User: The target is a small ubiquitin-related modifier 2-like protein (isoform X2) from Rubiaceae, the coffee family, and the binder is a 91-residue minibinder.
Target sequence: MSANGGESTASIEMEKSKVTESTVAIKVTSQDGKETFFRIRRESQMKKLLIAYCQKFFLNYQTTRFFYEGDYFNHNKTPNELLKDA
Starting binder sequence: QSKSSFSFFIPLDDDVYEDGNGEDAADGKYISIRAIPVMPLRPVMKELGGKPSKDEIMKTAKKRYPDYEILDVQKIDDENNEWVAIYRKKQ

Predicted complex (target, then binder):
């Protein structure tokens, strides 16, 4: 039995359809074109995802800009707020 | 072990998951974000003083950071006249 995080992963596999229903899909594209796909809960601020992205790729959140449709946006917005302001 | 299946959602936070299979699966509703590292230009703004034009900021940024290709400079805060550079490493 693997000791490394297996229980949490197995629980997430059983919850996949619930995650899809309660979240919004987000694609983040790096400057060099690498695409990474995420989901974030509908009621959460985009900031949570942006920080998680920076942590994953060893970026400094304070010196990374995030653009939606060519414009910067308030990181305190939820996914639905961002889609409305497009 | 193999990650050939990307159908799993891997939790990164209580509210955030990584989706290995999520390329275009967000039919109809998804958010596409570009993540671009920037260089704060406070040293450039201090060197220039006053209210420099975008062209002056661009020229000074290029001179100050010769190891980088400065692609653009942008004001990110009108109230404090804060600027950043978008850049990439030179080959």
Where on the target does this binder sit?

Expert: It sits across a face built from strands and a helix. Binder strand 3 carries much of the contact: I31, I33 and A35 pair by backbone with target A25, K27, T29 and Q31, while R34, I36 and V38 pair with target F67, R65 and T63. On another side, binder D15, Y17 and D19 pair with target R41, R39 and F37. The surface mixes greasy residues (target F38, L49, F66, F67) with many basic ones (target K16, K48, K56, R39, R41, R65). Every structure here is a computer model, so each verdict on binding is a forecast, not a measurement.

User: The first step is Y87->D, in strand 5 of the binder. What does it do?

Expert: It ranks worse, so the parent sequence stays as it is. Y87 gives a backbone hydrogen bond to target Q31; D87 keeps no steady contact with the target. The likely cost is that lost bond, along with the swap of a large aromatic ring for a small charged group.

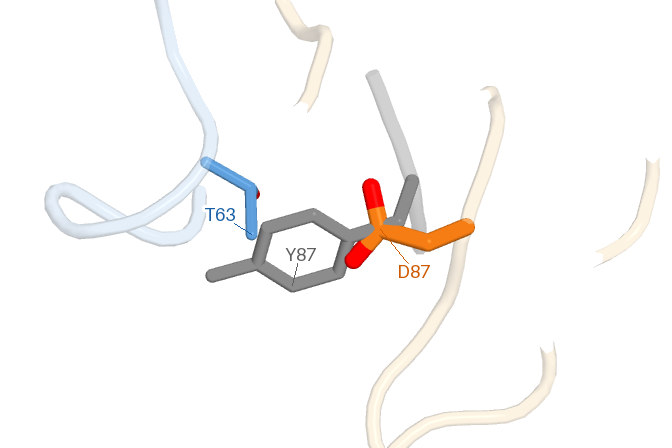
Y87->D on the binder, with the old side chain gray, the new one orange and target residue T63 blue. The close-ups each come from a single predicted structure, whose polar contacts are dashed; only those that persist from model to model count as bonds in the text.

User: Next, from the same parent sequence, comes A26->I, in a binder loop. Does a bigger greasy side chain matter there?

Expert: The mutation is predicted to be harmless, with no real change in rank, and it is not kept. A26 has no steady contact with the target, and neither does I26. The added bulk seems to find nothing to hold, which fits the flat result.

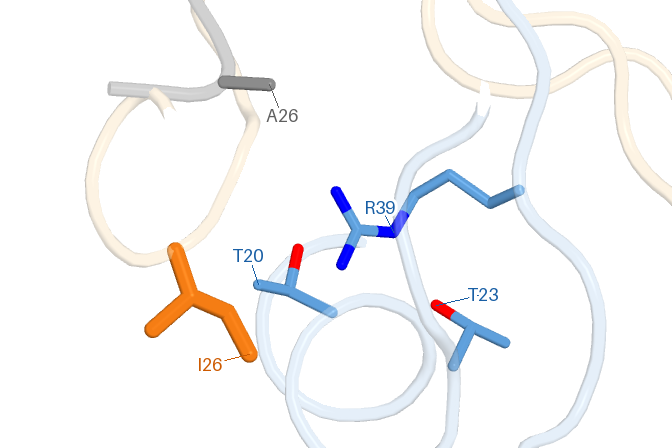
A26->I on the binder, shown with target residues T20, T23 and R39.

User: The following step pairs V16->I in strand 2 with I36->A in strand 3. How does the pair fare?

Expert: The pair is expected to hurt, and the parent sequence stands. I16 touches the same target residues as V16 did: I40, K48 and L49. A36 still pairs by backbone with target R65, but its side chain no longer reaches target F67. Losing greasy surface at 36 is a plausible cause, though the two mutations are not tested apart.

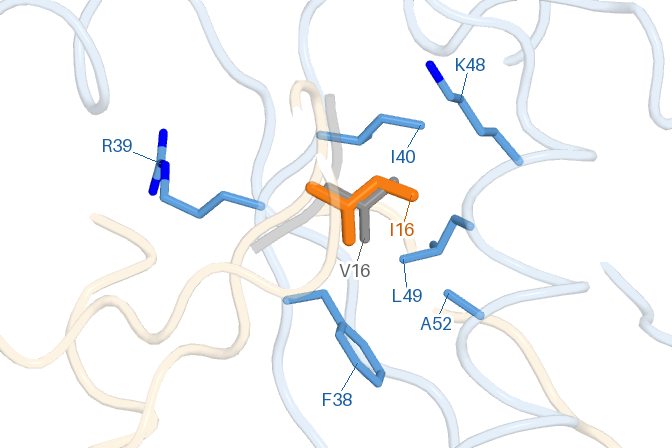
V16->I on the binder, shown with target residues F38, R39, I40, K48, L49 and A52.

User: Now three mutations together: L12->F in strand 1, E23->N in a loop and V38->I in strand 3. What is the verdict?

Expert: The trio ranks worse and is dropped. On paper little is lost. F12 keeps L12's contacts with target F38 and A52 and adds K56. Position 23 has no steady contact before or after, and I38 keeps both the backbone pairing with target T63 and the contact with R65. The contacts don't explain this result, and no single mutation can be blamed.

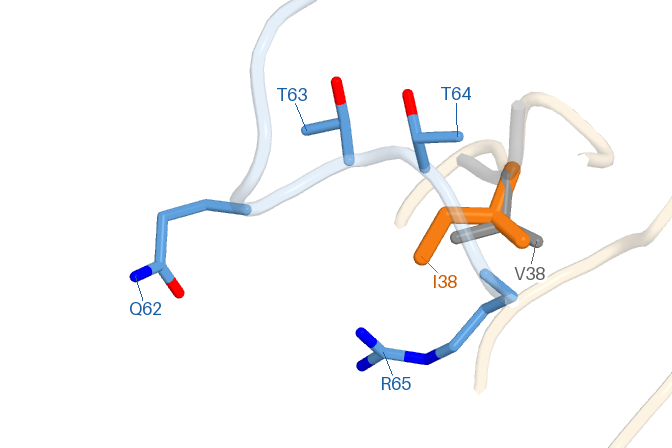
V38->I on the binder, shown with target residues Q62, T63, T64 and R65.

User: Next are E18->K and D19->A, neighbors in strand 2. What happens when both acids go?

Expert: Together they rank about the same as the parent sequence, which is retained. E18 forms a salt bridge with target K56. K18 can't, since both are positively charged, yet it still lies against F38 and K56 and now touches T36. A19 keeps D19's backbone pairing and side-chain contact with target F37. The surviving contacts may offset the lost salt bridge.

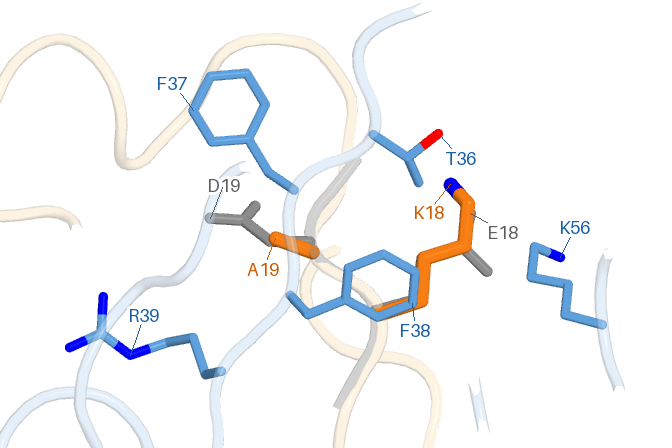
E18->K and D19->A on the binder, shown with target residues T36, F37, F38, R39 and K56.

User: The next step combines D15->H in a loop, Y17->L in strand 2 and V38->S in strand 3. And the outcome?

Expert: This combination is predicted to be harmful, so nothing changes in the parent sequence. H15 keeps the backbone pairing with target R41 and the hydrogen bond to S44, but the salt bridge between D15 and target K48 is gone. L17 loses Y17's contact with target V19, and S38 loses the backbone pairing with T63. Several losses coincide, and their shares can't be separated.

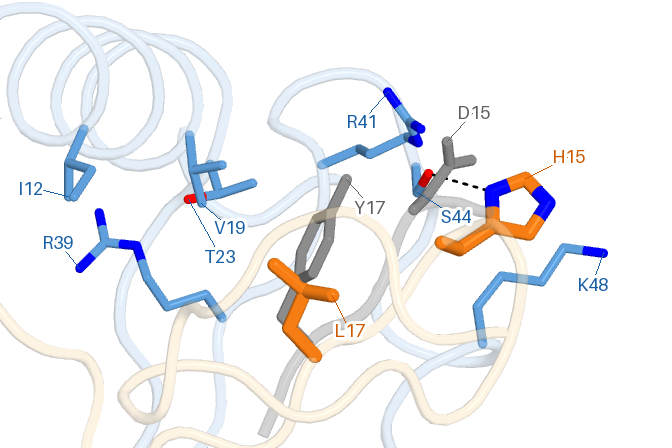
D15->H and Y17->L on the binder, shown with target residues I12, V19, T23, R39, R41, S44 and K48.

User: Then F9->L in a loop goes with A35->K in strand 3. Is a lysine tolerated in that strand?

Expert: It appears so: the pair comes out level with the parent sequence, which remains in place. L9 still touches target V19 and R39 but drops K16. K35 keeps the backbone pairing with T29 and a hydrogen bond to Q31, and trades the contact with target Y53 for ones with L59 and T64. Lysine's long chain probably finds replacement contacts, which would explain the small net effect.

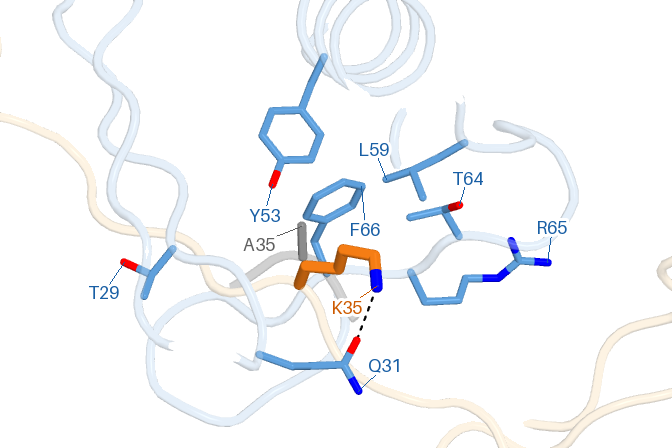
A35->K on the binder, shown with target residues T29, Q31, Y53, L59, T64, R65 and F66.

User: The next step returns to position 36 in strand 3, with I36->Y alone. How does it do?

Expert: It ranks better, and Y36 joins the parent sequence. The backbone pairing with target R65 and the contact with F67 both remain, and the side chain now also reaches target Q31. A larger, aromatic side chain probably covers more of this patch. Nearby, binder Q74 gains a hydrogen bond to R65, and I86 now touches R65 and F67.

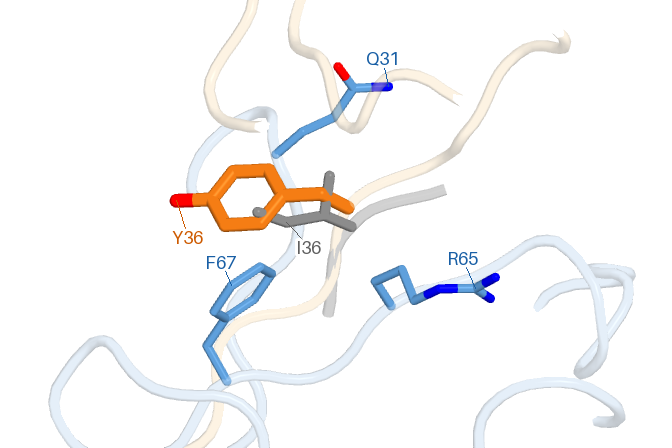
I36->Y on the binder, shown with target residues Q31, R65 and F67.

User: With Y36 in place, the next step is D13->N in strand 1 plus Y17->K in strand 2. What does the prediction say?

Expert: The two together make no clear difference, and the parent sequence is kept. N13, like D13, makes only slight contact with target K48. In this parent, Y17 touches target V19 and T23 and hydrogen-bonds to R41; K17 keeps just the backbone pairing with R39. That looks like a real loss, so the contacts don't fully explain the level result.

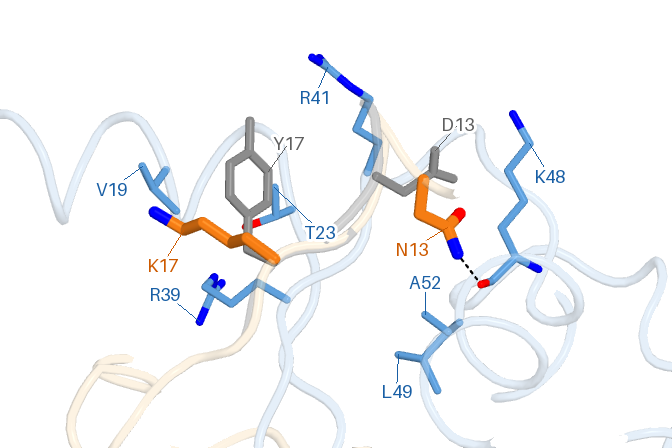
Y17->K and D13->N on the binder, shown with target residues V19, T23, R39, R41, K48, L49 and A52.

User: Next, K3->R in a loop is joined by V38->T in strand 3. Does this pair change the ranking?

Expert: Yes, the pair is expected to help, and both mutations are carried forward. Position 3 has no steady contact with the target either way. T38 keeps the backbone pairing with target T63, and its side chain adds a hydrogen bond to the backbone of T63. That polar contact is the likelier source of the gain, though K3->R is not tested alone.

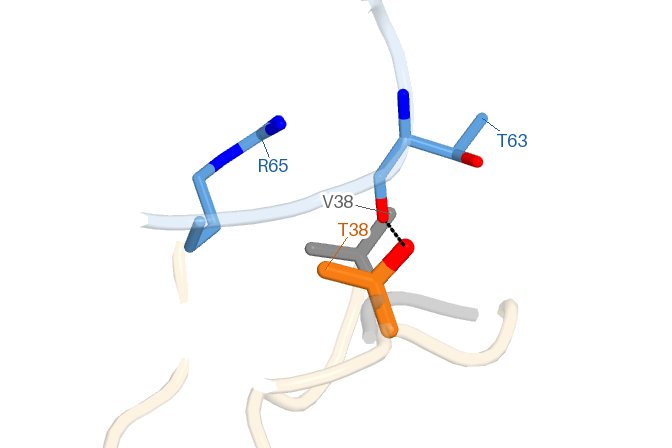
V38->T on the binder, shown with target residues T63 and R65.

User: Now I76->F in strand 4 and I86->L in strand 5 are tried on that new parent. What is the effect?

Expert: It is a large step down: the pair ranks far worse and is rejected. F76 makes fuller contact with target R65 than I76 did. L86, however, loses R65 and keeps only a slight touch on F67, and the backbone hydrogen bond from binder K89 to target Q31 disappears too. The weaker contact at 86 may contribute, but the pair can't be split.

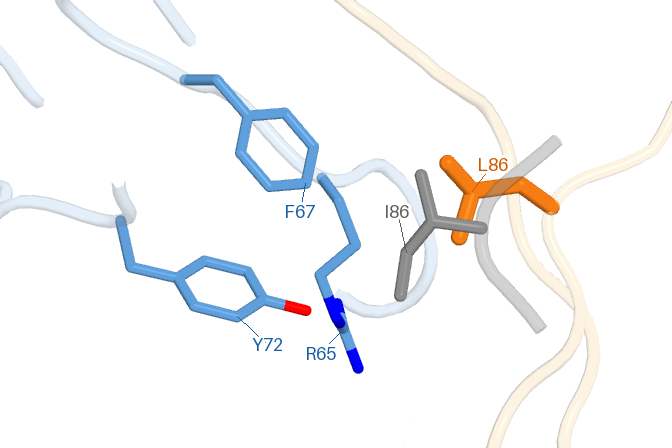
I86->L on the binder, shown with target residues R65, F67 and Y72.

User: D19->E in strand 2 and R34->E in strand 3 come next. Do the added acids matter?

Expert: They are predicted to be harmless overall, and the parent sequence is unchanged. E19 keeps D19's contacts with target F37 and adds a salt bridge with R39. E34 keeps the backbone pairing with target F67. Meanwhile, binder D15 loses a salt bridge with target R41, and Y17 loses its hydrogen bond there. Gains and losses of polar contacts may roughly cancel.

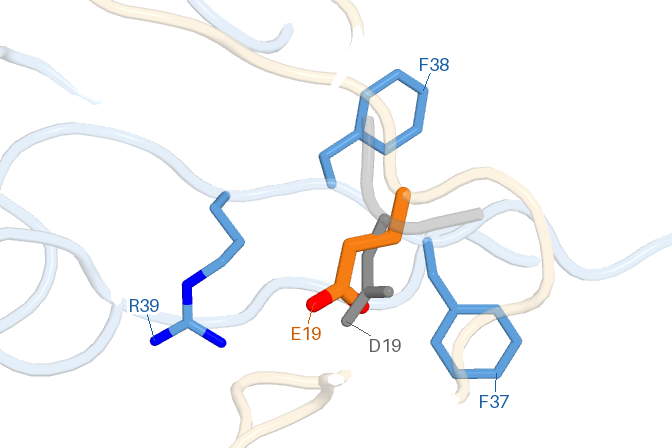
D19->E on the binder, shown with target residues F37, F38 and R39.

User: The next step has three mutations: F9->Y in a loop, E18->D in strand 2 and D24->L in a loop. How does the set rank?

Expert: It ranks better, and all three enter the parent sequence. Y9 keeps target V19 but loses K16 and R39. D18 keeps the salt bridge with K56. L24 gives up D24's salt bridge with K16, yet lies against K16 and R39 and gains a backbone hydrogen bond to R39. The new contacts at 24 are a plausible source of the gain, but the trio isn't separated.

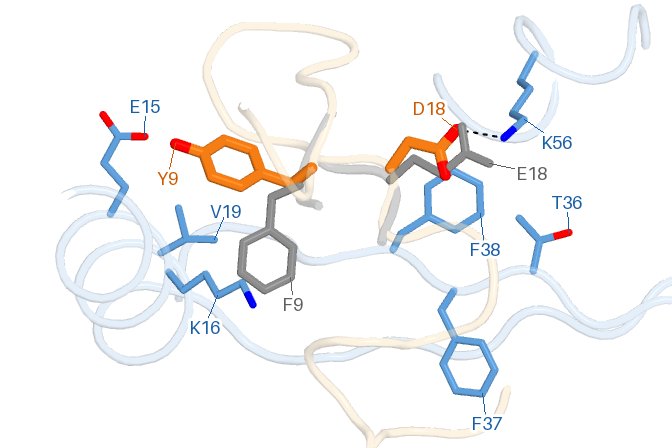
F9->Y and E18->D on the binder, shown with target residues E15, K16, V19, T36, F37, F38 and K56.

User: Now a single mutation, L12->V in strand 1. What does trimming that side chain do?

Expert: Very little: it ranks about the same, and L12 stays. In the current parent, L12 has no steady contact with the target, while V12 touches A52. One small greasy contact is probably too little to shift the ranking.

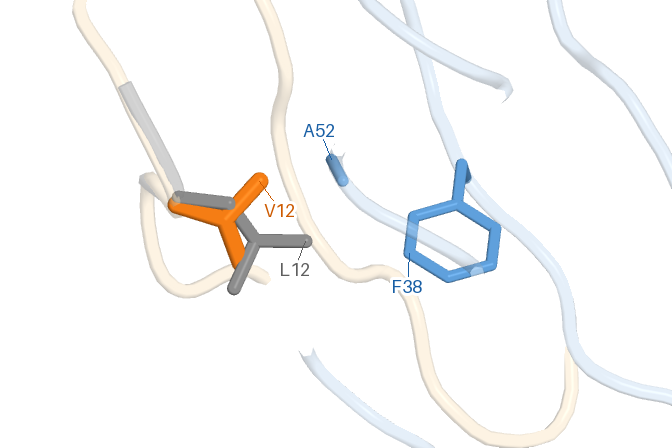
L12->V on the binder, shown with target residues F38 and A52.

User: And I33->L, in the middle of strand 3? The two side chains are the same size.

Expert: Even so, it ranks worse and is not adopted. L33 keeps the backbone pairing with target K27 and T29 and still meets Y68 and F73. It loses M46 and F66 while picking up I26 and V28. The difference in shape probably suits this greasy pocket less well.

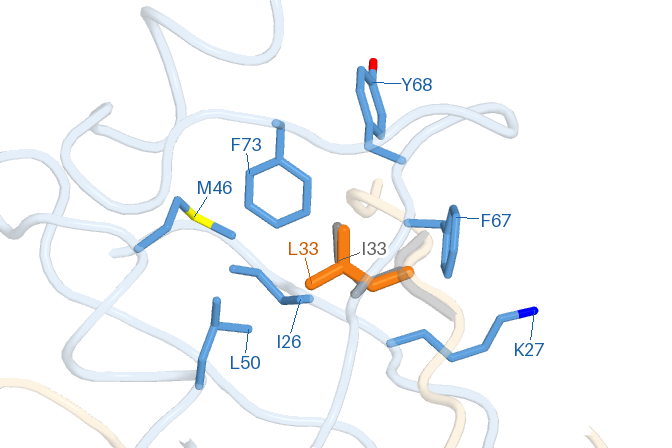
I33->L on the binder, shown with target residues I26, K27, M46, L50, F67, Y68 and F73.

User: The next step joins F8->L in a loop with Q74->V in strand 4. What is the result?

Expert: The pair is predicted to be strongly harmful, ranking far worse, so the parent sequence holds. L8 gains contact with target K16, where F8 had nothing steady. V74 can't replace Q74's hydrogen bond to target R65, because its side chain is nonpolar. That loss is a likely contributor, but binder K89 also loses its backbone hydrogen bond to Q31, and F8->L is not isolated.

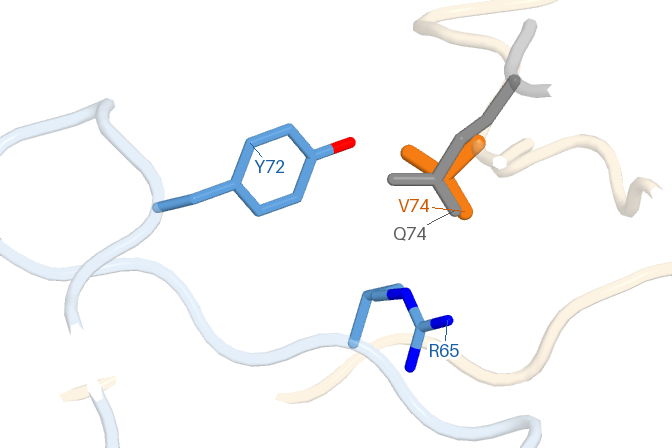
Q74->V on the binder, shown with target residues R65 and Y72.

User: That was the last step. Which sequence stands at the end?

Expert: The parent sequence after the F9->Y, E18->D and D24->L step is the overall best. It also carries I36->Y, K3->R and V38->T, and it is predicted to rank far better than the starting design.
Final binder sequence: QSRSSFSFYIPLDDDVYDDGNGELAADGKYISIRAYPTMPLRPVMKELGGKPSKDEIMKTAKKRYPDYEILDVQKIDDENNEWVAIYRKKQ

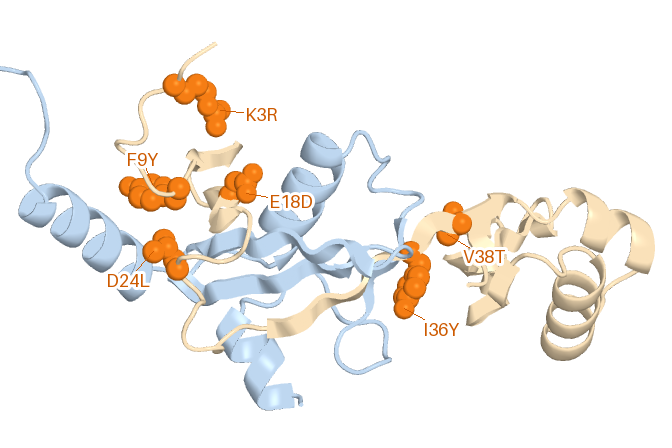
The whole final complex, with the target pale blue, the binder pale orange and the side chains that differ from the start as orange spheres.

User: So what does this target want from a binder?

Expert: The predictions favor a strand, binder 31 to 38, that pairs by backbone with the target on both sides. Within it, position 33 wants isoleucine, since leucine alone ranks worse. Position 36 favors a large aromatic: tyrosine alone helps, while alanine sits in a losing pair. Position 38 seems to suit threonine, which can keep the backbone pairing and add a hydrogen bond; serine and isoleucine both appear in losing sets, and the helpful threonine arrived with K3->R.

Around target R65, the predictions favor keeping Q74 for its hydrogen bond and I86 for its greasy contact, though the evidence for each comes from a pair. Y87 is also worth keeping, as aspartate alone hurts there.

Near the target's lysines and arginines, acids such as D15 and D18 make sensible salt bridges. No single one is proven essential: E18->K, paired with D19->A, is level. At 24, leucine's contacts with K16 and R39 look useful, again with credit shared.

Positions 12 and 26 offer little, as V12 and I26 change nothing clear. What to avoid is trimming the side chain at 36, reshaping the one at 33, or giving up polar contacts with R65 for greasy bulk.